# A minibinder against citrate lyase holo-[acyl-carrier protein] synthase

The target was citrate lyase holo-[acyl-carrier protein] synthase from Weissella.

Target sequence: MVDIFNEGTPVTLMDVLNNKEWRVDQQRELIAKYTNKVIVAVKLNVPGKIKSNRYITCLFQAGWKKLIANYAEQQVITDMVYVDRLTGPEGFIVIDDDVNTVKQQAIKFEINFRAGRLFDVDVMGGDGKDKQLSRTDLGFDPRKCFVCDQPAKVCARSQKHDINTMKSAINTLCNEYFEVNEYA

Starting binder: MSEKEEEIREIEFEIVAVVEENPDKVADKEEYIINAMEGLDLMDGEDVDEELEFAKEVLEFLEEVIRNN

Predicted structure:
């Protein structure tokens, strides 16, 4: 059993905030450059201060490959991946398709990929807007908590689970993924 | 970006400023705040009113911690 949080350089709160600003800037640039195209923003939702290392990078790259394969090659205008970020790997895909169709496939990836629960796949654009399309806009249930069956937002707001409990659940998920896909 | 989404962003900057201005009083809260900010990301696009209220709660929590130290 690997502890995926045992390696990496811890981030600060300012690192996290600066990265959020960078992500918004990337999204705005892509929306402006690729008028009326759909932007898919991909990151991992990893709690705590260790957000990048070889395990996290490996998981991201595996999920990225699976996700982008779900879209038709002729519809993918461009894509870009930033794997060397202290705050964790991120990527963007520009797609020429209906925003609802793109989001449905993103949700299906999050549900069907074995470690898909760690992925945060945001879909926006299509009509020049930078507003993200939500799961509930399309009639899907909200994202579930890693620890229990409550919606993730309920557990996050109530702070029901301590960080070590969250890390343990994610460690289990990641080790189950690596056992099936690296040693099967 | 909506007015509420901009307000959330402004509160996130204020949270960071408060932490940086009070390192001795809130040093043990940094990882907790990082995880709260990740929780705000999980709420994106679903209910901006609830997200805004959560951001305000996090800031209020920090101010209370500072007041009690």
């Amino acid at each position: 059993m690997v502890d995926i949080f045992n390696e990496g350089t811890p981030v600060t709160l300012m690192d996290v905030l600066n990265n959020k600003e960078w992500r918004v800037d990337q999204q705005r640039e892509l929306i402006a450059k690729y008028t009326n195209k759909v932007i898919v923003a991909v990151k991992l939702n990893v709690p705590g201060k260790i957000k990048s290392n070889r395990y996290i990078t490996c998981l991201f790259q595996a999920g990225w490959k699976k996700l982008i394969a779900n879209y038709a090659e002729q519809q993918v205008i461009t894509d870009m991946v930033y794997v060397d970020r202290l705050t964790g790997p991120e990527g963007f895909i520009v797609i020429d398709d209906d925003v609802n169709t793109v989001k449905q496939q993103a949700i299906k990836f999050e549900i069907n990929f074995r470690a898909g629960r760690l992925f945060d796949v945001d879909v926006m654009g299509g009509d020049g807007k930078d507003k993200q399309l939500s799961r509930t806009d399309l009639g899907f249930d909200p994202r579930k908590c890693f620890v229990c069956d409550q919606p993730a937002k309920v557990c996050a707001r109530s702070q029901k689970h301590d960080i070590n409990t969250m890390k343990s659940a994610i460690n289990t998920l990641c080790n189950e993924y690596f056992e099936v896909n690296e040693y099967a | 970006m909506s007015e509420k989404e901009e307000e959330i962003r402004e509160i996130e900057f204020e949270i960071v400023a408060v932490v940086e201005e009070n390192p001795d009083k809130v040093a043990d809260k940094e990882e907790y705040i990082i995880n709260a900010m990740e929780g705000l990301d999980l709420m994106d696009g679903e209910d901006v009113d609830e997200e805004l209220e959560f951001a305000k709660e996090v800031l209020e929590f920090l101010e209370e911690v500072i007041r009690n130290n």

Every structure here was predicted, and every binding outcome was inferred from those predictions without measurement.

## Helix 3 and the target surface around K49

The first mutant, E30Q/L42Q, ranked far lower than the starting binder. Both positions lay in binder helix 3. E30 had touched target L13, hydrogen-bonded to its backbone and formed a salt bridge with target K49, while L42 had rested against target A152. Glutamine removed the charge at one site and made the other polar. The complex could no longer be placed reliably, so neither replacement could be blamed alone.

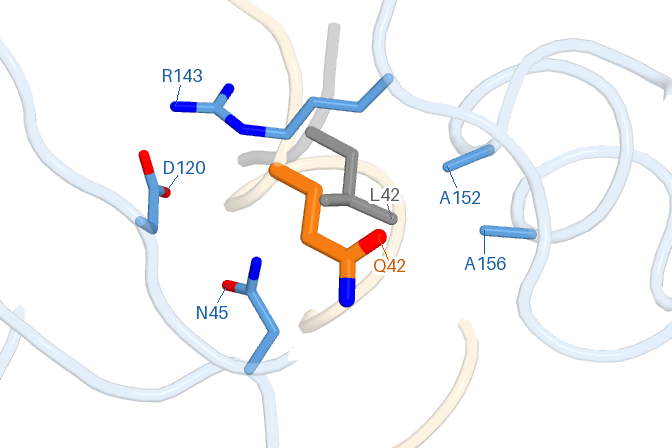
L42Q near target N45, D120 and A152, with the old side chain gray, the new one orange and target residues blue. In every panel, a dashed line is a polar contact in that particular model; some don't hold up in repeat predictions, and the text doesn't count them.

With E31D/E50I, computed binding also went down sharply. Binder E31, in helix 3, had reached target G48, I163 and the K49 backbone, and paired with target K167. E50, in helix 4, had bridged target K153 and R157. Aspartate keeps the charge on a shorter arm, whereas isoleucine cannot form salt bridges. No trustworthy structure emerged to show which change mattered.

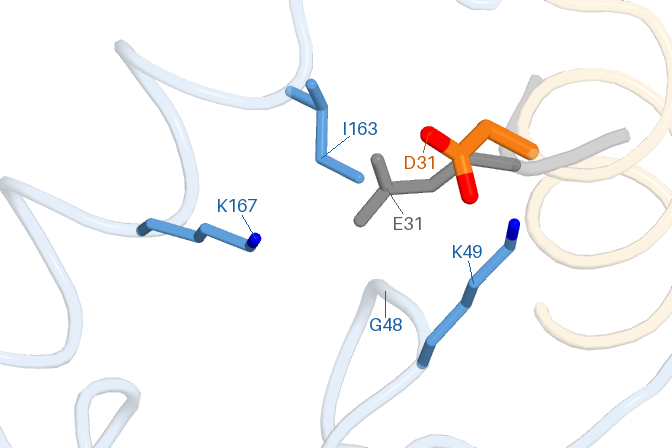
E31D beside target G48, K49, I163 and K167.

E30P/G45W was predicted to be harmful. Proline gave up the links from binder E30 to target L13 and K49, and may have strained helix 3. Position 45, in the binder loop between helices 3 and 4, made no lasting contact as either glycine or tryptophan. Binder E50 also lost its salt bridge to target R157.

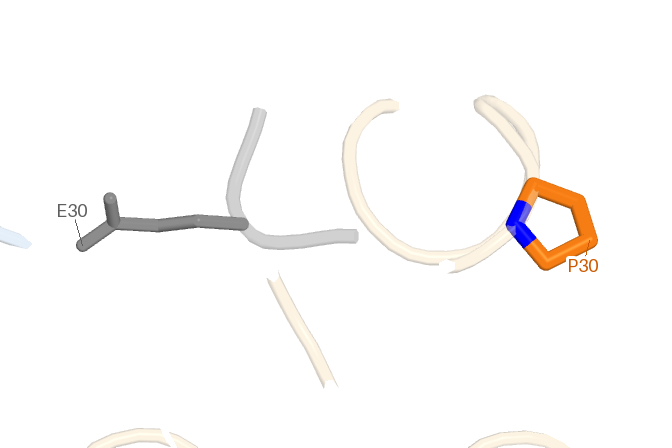
E30P, with the old binder overlaid on the new pose and no target residue near enough to draw.

I34A/L42M left computed binding about level, and the starting binder remained the running best. Alanine withdrew from target L13, V16 and K49, which binder I34 had touched, while methionine preserved the contact with target A152. A flexible hydrophobic chain apparently could stand in for L42. The contacts did not explain why trimming I34 cost so little.

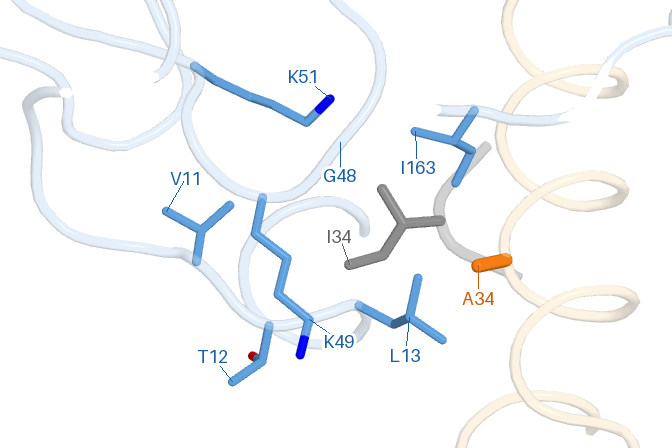
I34A near target L13, G48, K49 and K51.

## The binder loop and the basic patch at target K153

F13Y/E46W was expected to be a stronger binder and became the running best. In binder helix 1, F13 had lain against target L17 and E21, and tyrosine kept only L17. In the loop, E46 had touched target S134 and paired with K153; tryptophan instead leaned on that lysine, whose hydrocarbon stem suits an aromatic ring. Binder D44 also gained a hydrogen bond to the target R135 backbone. The improvement could not be assigned to either replacement.

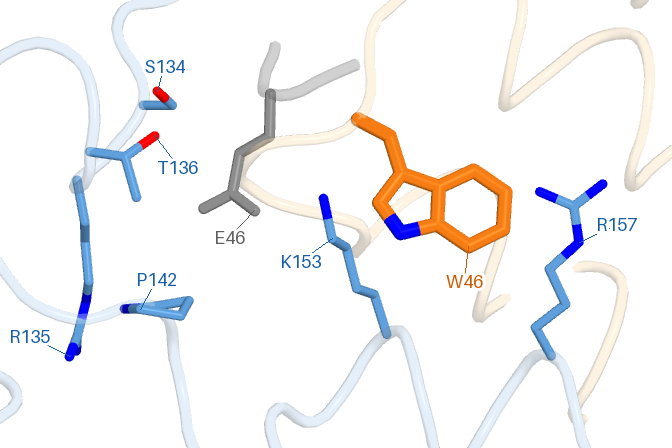
E46W among target S134, T136, K153 and R157.

E50T/E57P, in helix 4, was computed to be unfavorable against this new running best. Threonine still touched target K153, but with a hydrogen bond in place of a salt bridge. Proline abandoned the pairing of binder E57 with target R157. Less acidic character opposite a basic patch was a plausible cause, as was proline's tendency to disrupt helices.

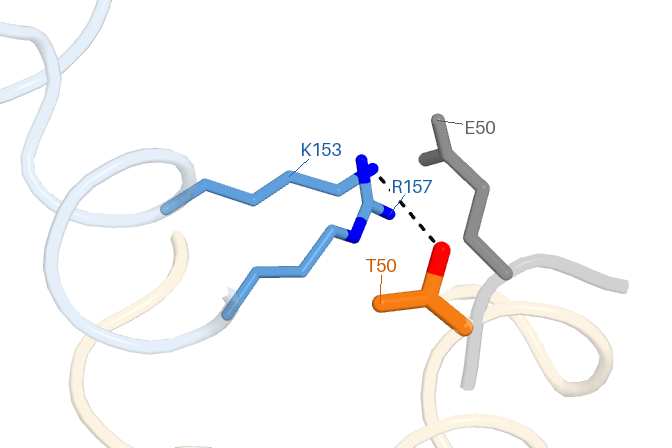
E50T facing target K153 and R157.

Y32E/D44G was predicted to be harmless, but was not kept. Binder Y32, in helix 3, had hydrogen-bonded to target Q159, whereas glutamate only grazed target I163. Glycine surrendered the loop's contacts with target S134, R135 and R143 and merely brushed D122. The binder shifted, and new contacts from its V19 to target M14 and L17 may have offset the losses.

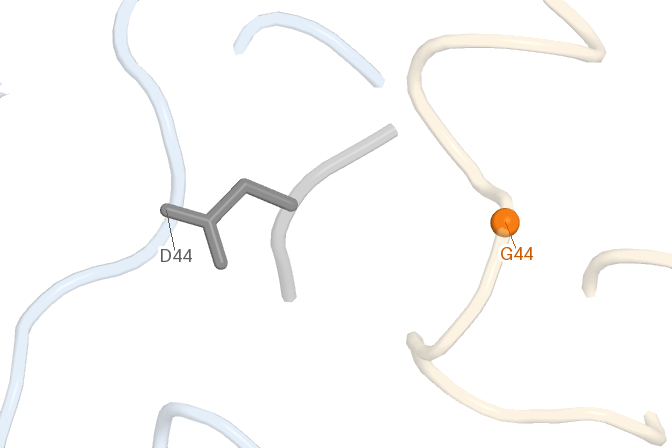
D44G, with the old binder overlaid on the new pose and no target residue within drawing range.

## Helices 1 and 3 along target L13, V16 and L17

Computed binding went down with E5K/E38D. Position 5, in binder helix 1, had no persistent contact before or after its charge reversal. In helix 3, aspartate kept the salt bridge to target K51 but lost the contact E38 had made with target V16. The binder moved, and its R9 parted from target E21. The shorter acid may have fitted less well, although an indirect effect of K5 remained possible.

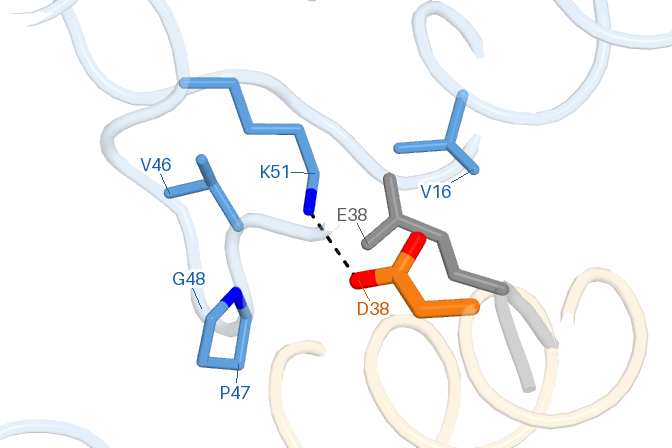
E38D near target V16, P47, G48 and K51.

Y13F/W46D ranked about level with the running best and was set aside. The ring at binder position 13 traded target L17 for E21. Aspartate replaced the tryptophan's contact with target K153 by a salt bridge, adding hydrogen bonds to target S134 and T136. This part of the target seemed to accept a small acid as well as a large ring.

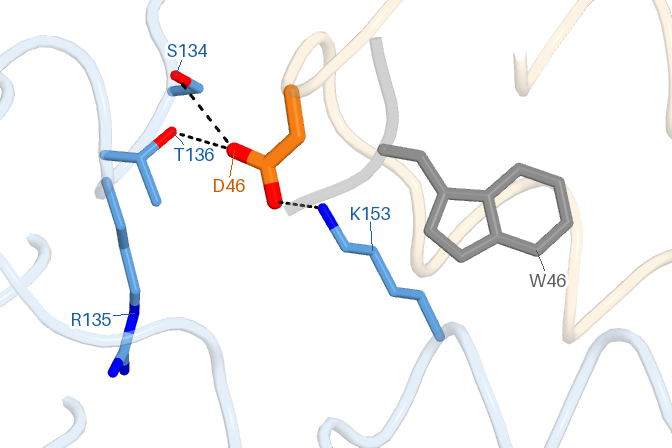
W46D near target S134, T136 and K153, with the old binder overlaid on the new pose.

E5D/E31D made little difference to computed binding and was not carried forward. Binder position 5 again stayed clear of the target. D31 lost the glutamate's hold on target K49 but retained I163 and the K167 salt bridge. This tolerance pointed toward E50I as the trouble in E31D/E50I, although the backgrounds differed.

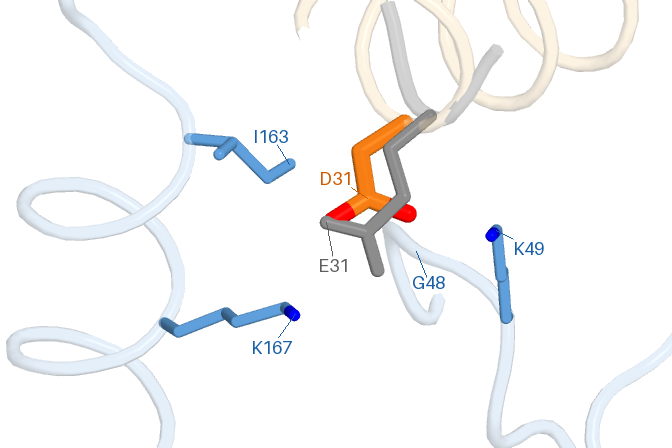
E31D with target G48, K49, I163 and K167.

With E30I/M37F, computed binding went up greatly, and this mutant became the running best. Isoleucine dropped the salt bridge from binder position 30 to target K49 and made no stable contact of its own. M37 had touched target L13 and L17; phenylalanine kept both and added V16. Fuller coverage of this hydrophobic patch by a broad, rigid ring was an attractive explanation, but the two replacements were never tested singly.

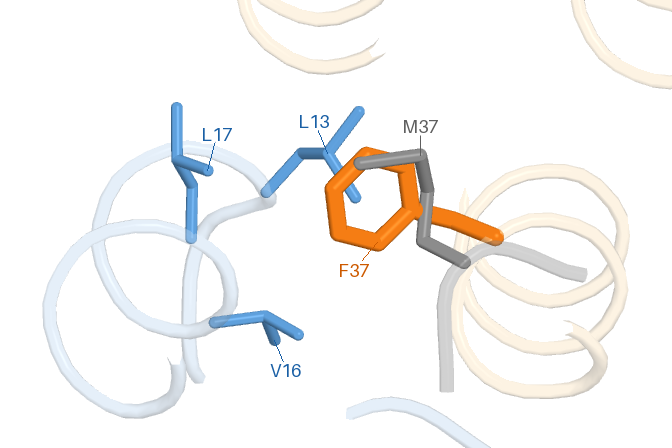
M37F against target L13, V16 and L17.

## Target R157 and the region around P47

E53Q/E57D was expected to be a much weaker binder than the running best. Both glutamates in binder helix 4 had lain along target R157 and formed salt bridges with it. One replacement removed a charge and the other shortened its reach. The arginine may have needed long acidic partners, but the predicted placement was too uncertain to confirm this.

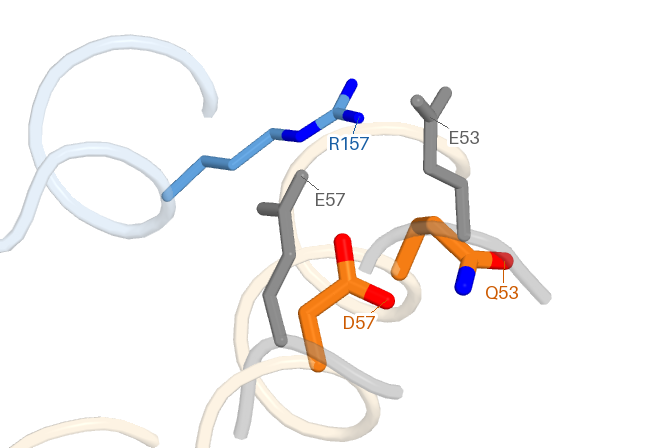
E53Q and E57D near target R157, with the mutant overlaid on the earlier design's pose.

N35F/D47E was predicted to be very harmful. Binder N35, in helix 3, had touched target I163. Phenylalanine instead met target V46, P47, F146, M166 and I170, with the binder docked differently. In the loop, D47 had made no regular contact, and glutamate only skimmed target D130 and K131. The ring found hydrophobic neighbors, but perhaps at the expense of the original arrangement.

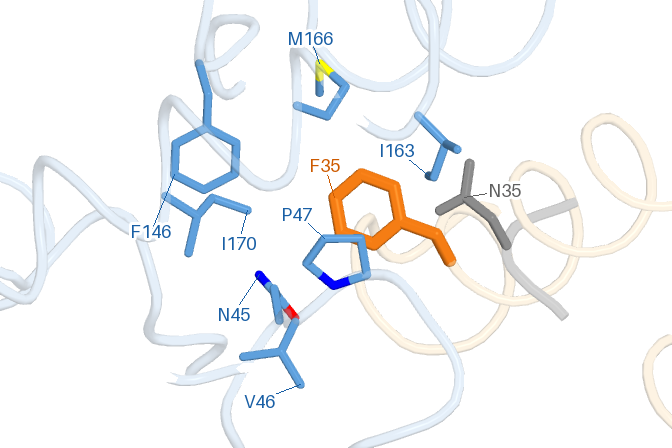
N35F among target V46, P47, F146, M166 and I170.

A36L/L42Y ranked far lower as well. Binder A36 had just reached target Q159, and L42 had by now settled against target K153. Neither larger side chain held a contact. The binder shifted and its E31 lost the hydrogen bond to the target K49 backbone, suggesting that added bulk on helix 3 had unseated it.

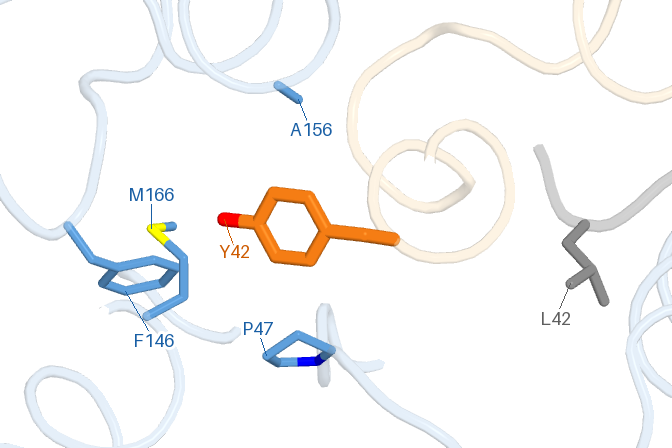
L42Y near target P47, F146, A156 and M166, with the old binder overlaid on the new pose.

I30E/L42Y was computed to be unfavorable. The restored binder glutamate regained target L13 and the K49 salt bridge, while tyrosine left target K153 for N45 and D120. Recovering the charge pair was thus not enough. Both mutants containing Y42 had fallen, which cast suspicion on the tyrosine without excluding a cost from losing I30.

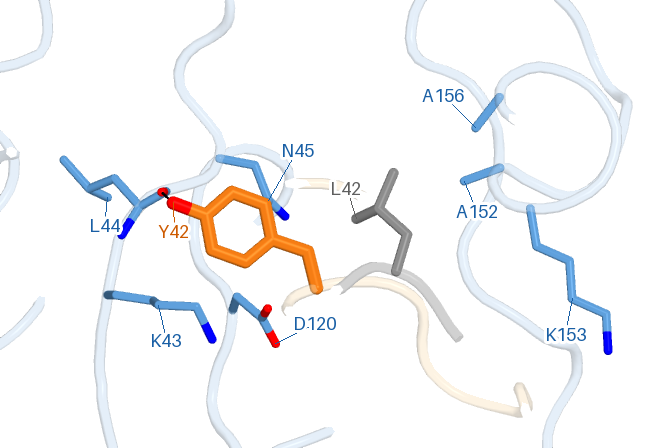
L42Y near target N45, D120, A152 and K153.

For N35F/M43Y, computed binding went down steeply. Binder F35 again left target I163, this time for N45, V46, P47 and M166. In the loop, tyrosine reached target K20, where M43 had lacked a regular partner. The binder was displaced once more. A repeated drop with a different companion replacement implicated F35, despite its extra hydrophobic contacts.

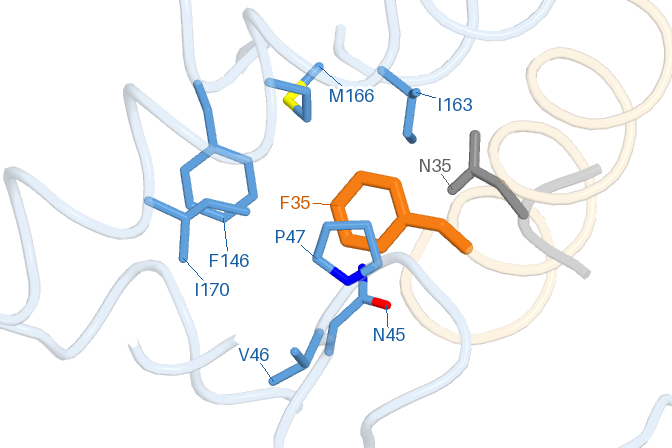
N35F beside target N45, V46, P47 and M166.

## The whole interface

The best design carried F13Y/E30I/M37F/E46W. It ranked far higher than the starting binder, and its interface was predicted with confidence.

Final binder: MSEKEEEIREIEYEIVAVVEENPDKVADKIEYIINAFEGLDLMDGWDVDEELEFAKEVLEFLEEVIRNN

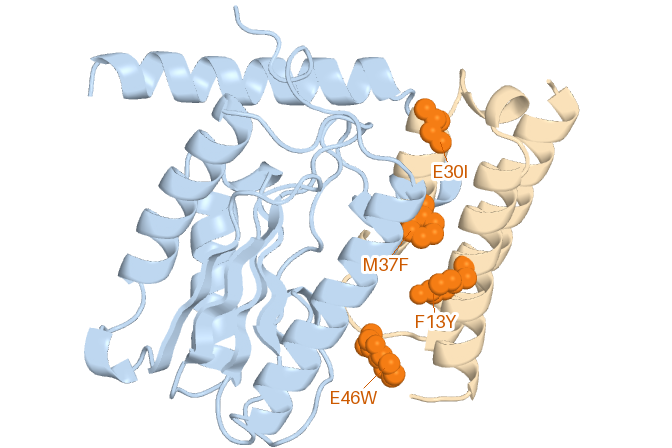
The final complex, with the target pale blue, the binder pale orange and side chains that differ from the start as orange spheres.

The predictions favored hydrophobic cover for target L13, V16 and L17, supplied by binder V16, V19, F37 and an aromatic residue at 13. Binder I34 joined this patch but seemed dispensable. F37 arrived together with I30, and neither I30 nor W46 held a lasting target contact in the final model, so their contributions remained uncertain.

Around that patch, the predictions favored acids facing the target's basic residues: binder E12 and D41 at K20, E38 at K51, glutamate or aspartate at 31 for K167, and E50 at K153. Target R157 was best served by binder E53 and E57, with F54 alongside. Binder position 42 appeared to suit leucine or methionine, and position 35 its small, polar asparagine.

The changes to avoid, all judged from paired replacements, were phenylalanine at binder position 35, tyrosine or glutamine at 42, proline at 30 or 57, and neutralizing or shortening the glutamates at 38, 50, 53 and 57. The predictions favored keeping these polar and charged partners in place over adding bulk that moved the binder.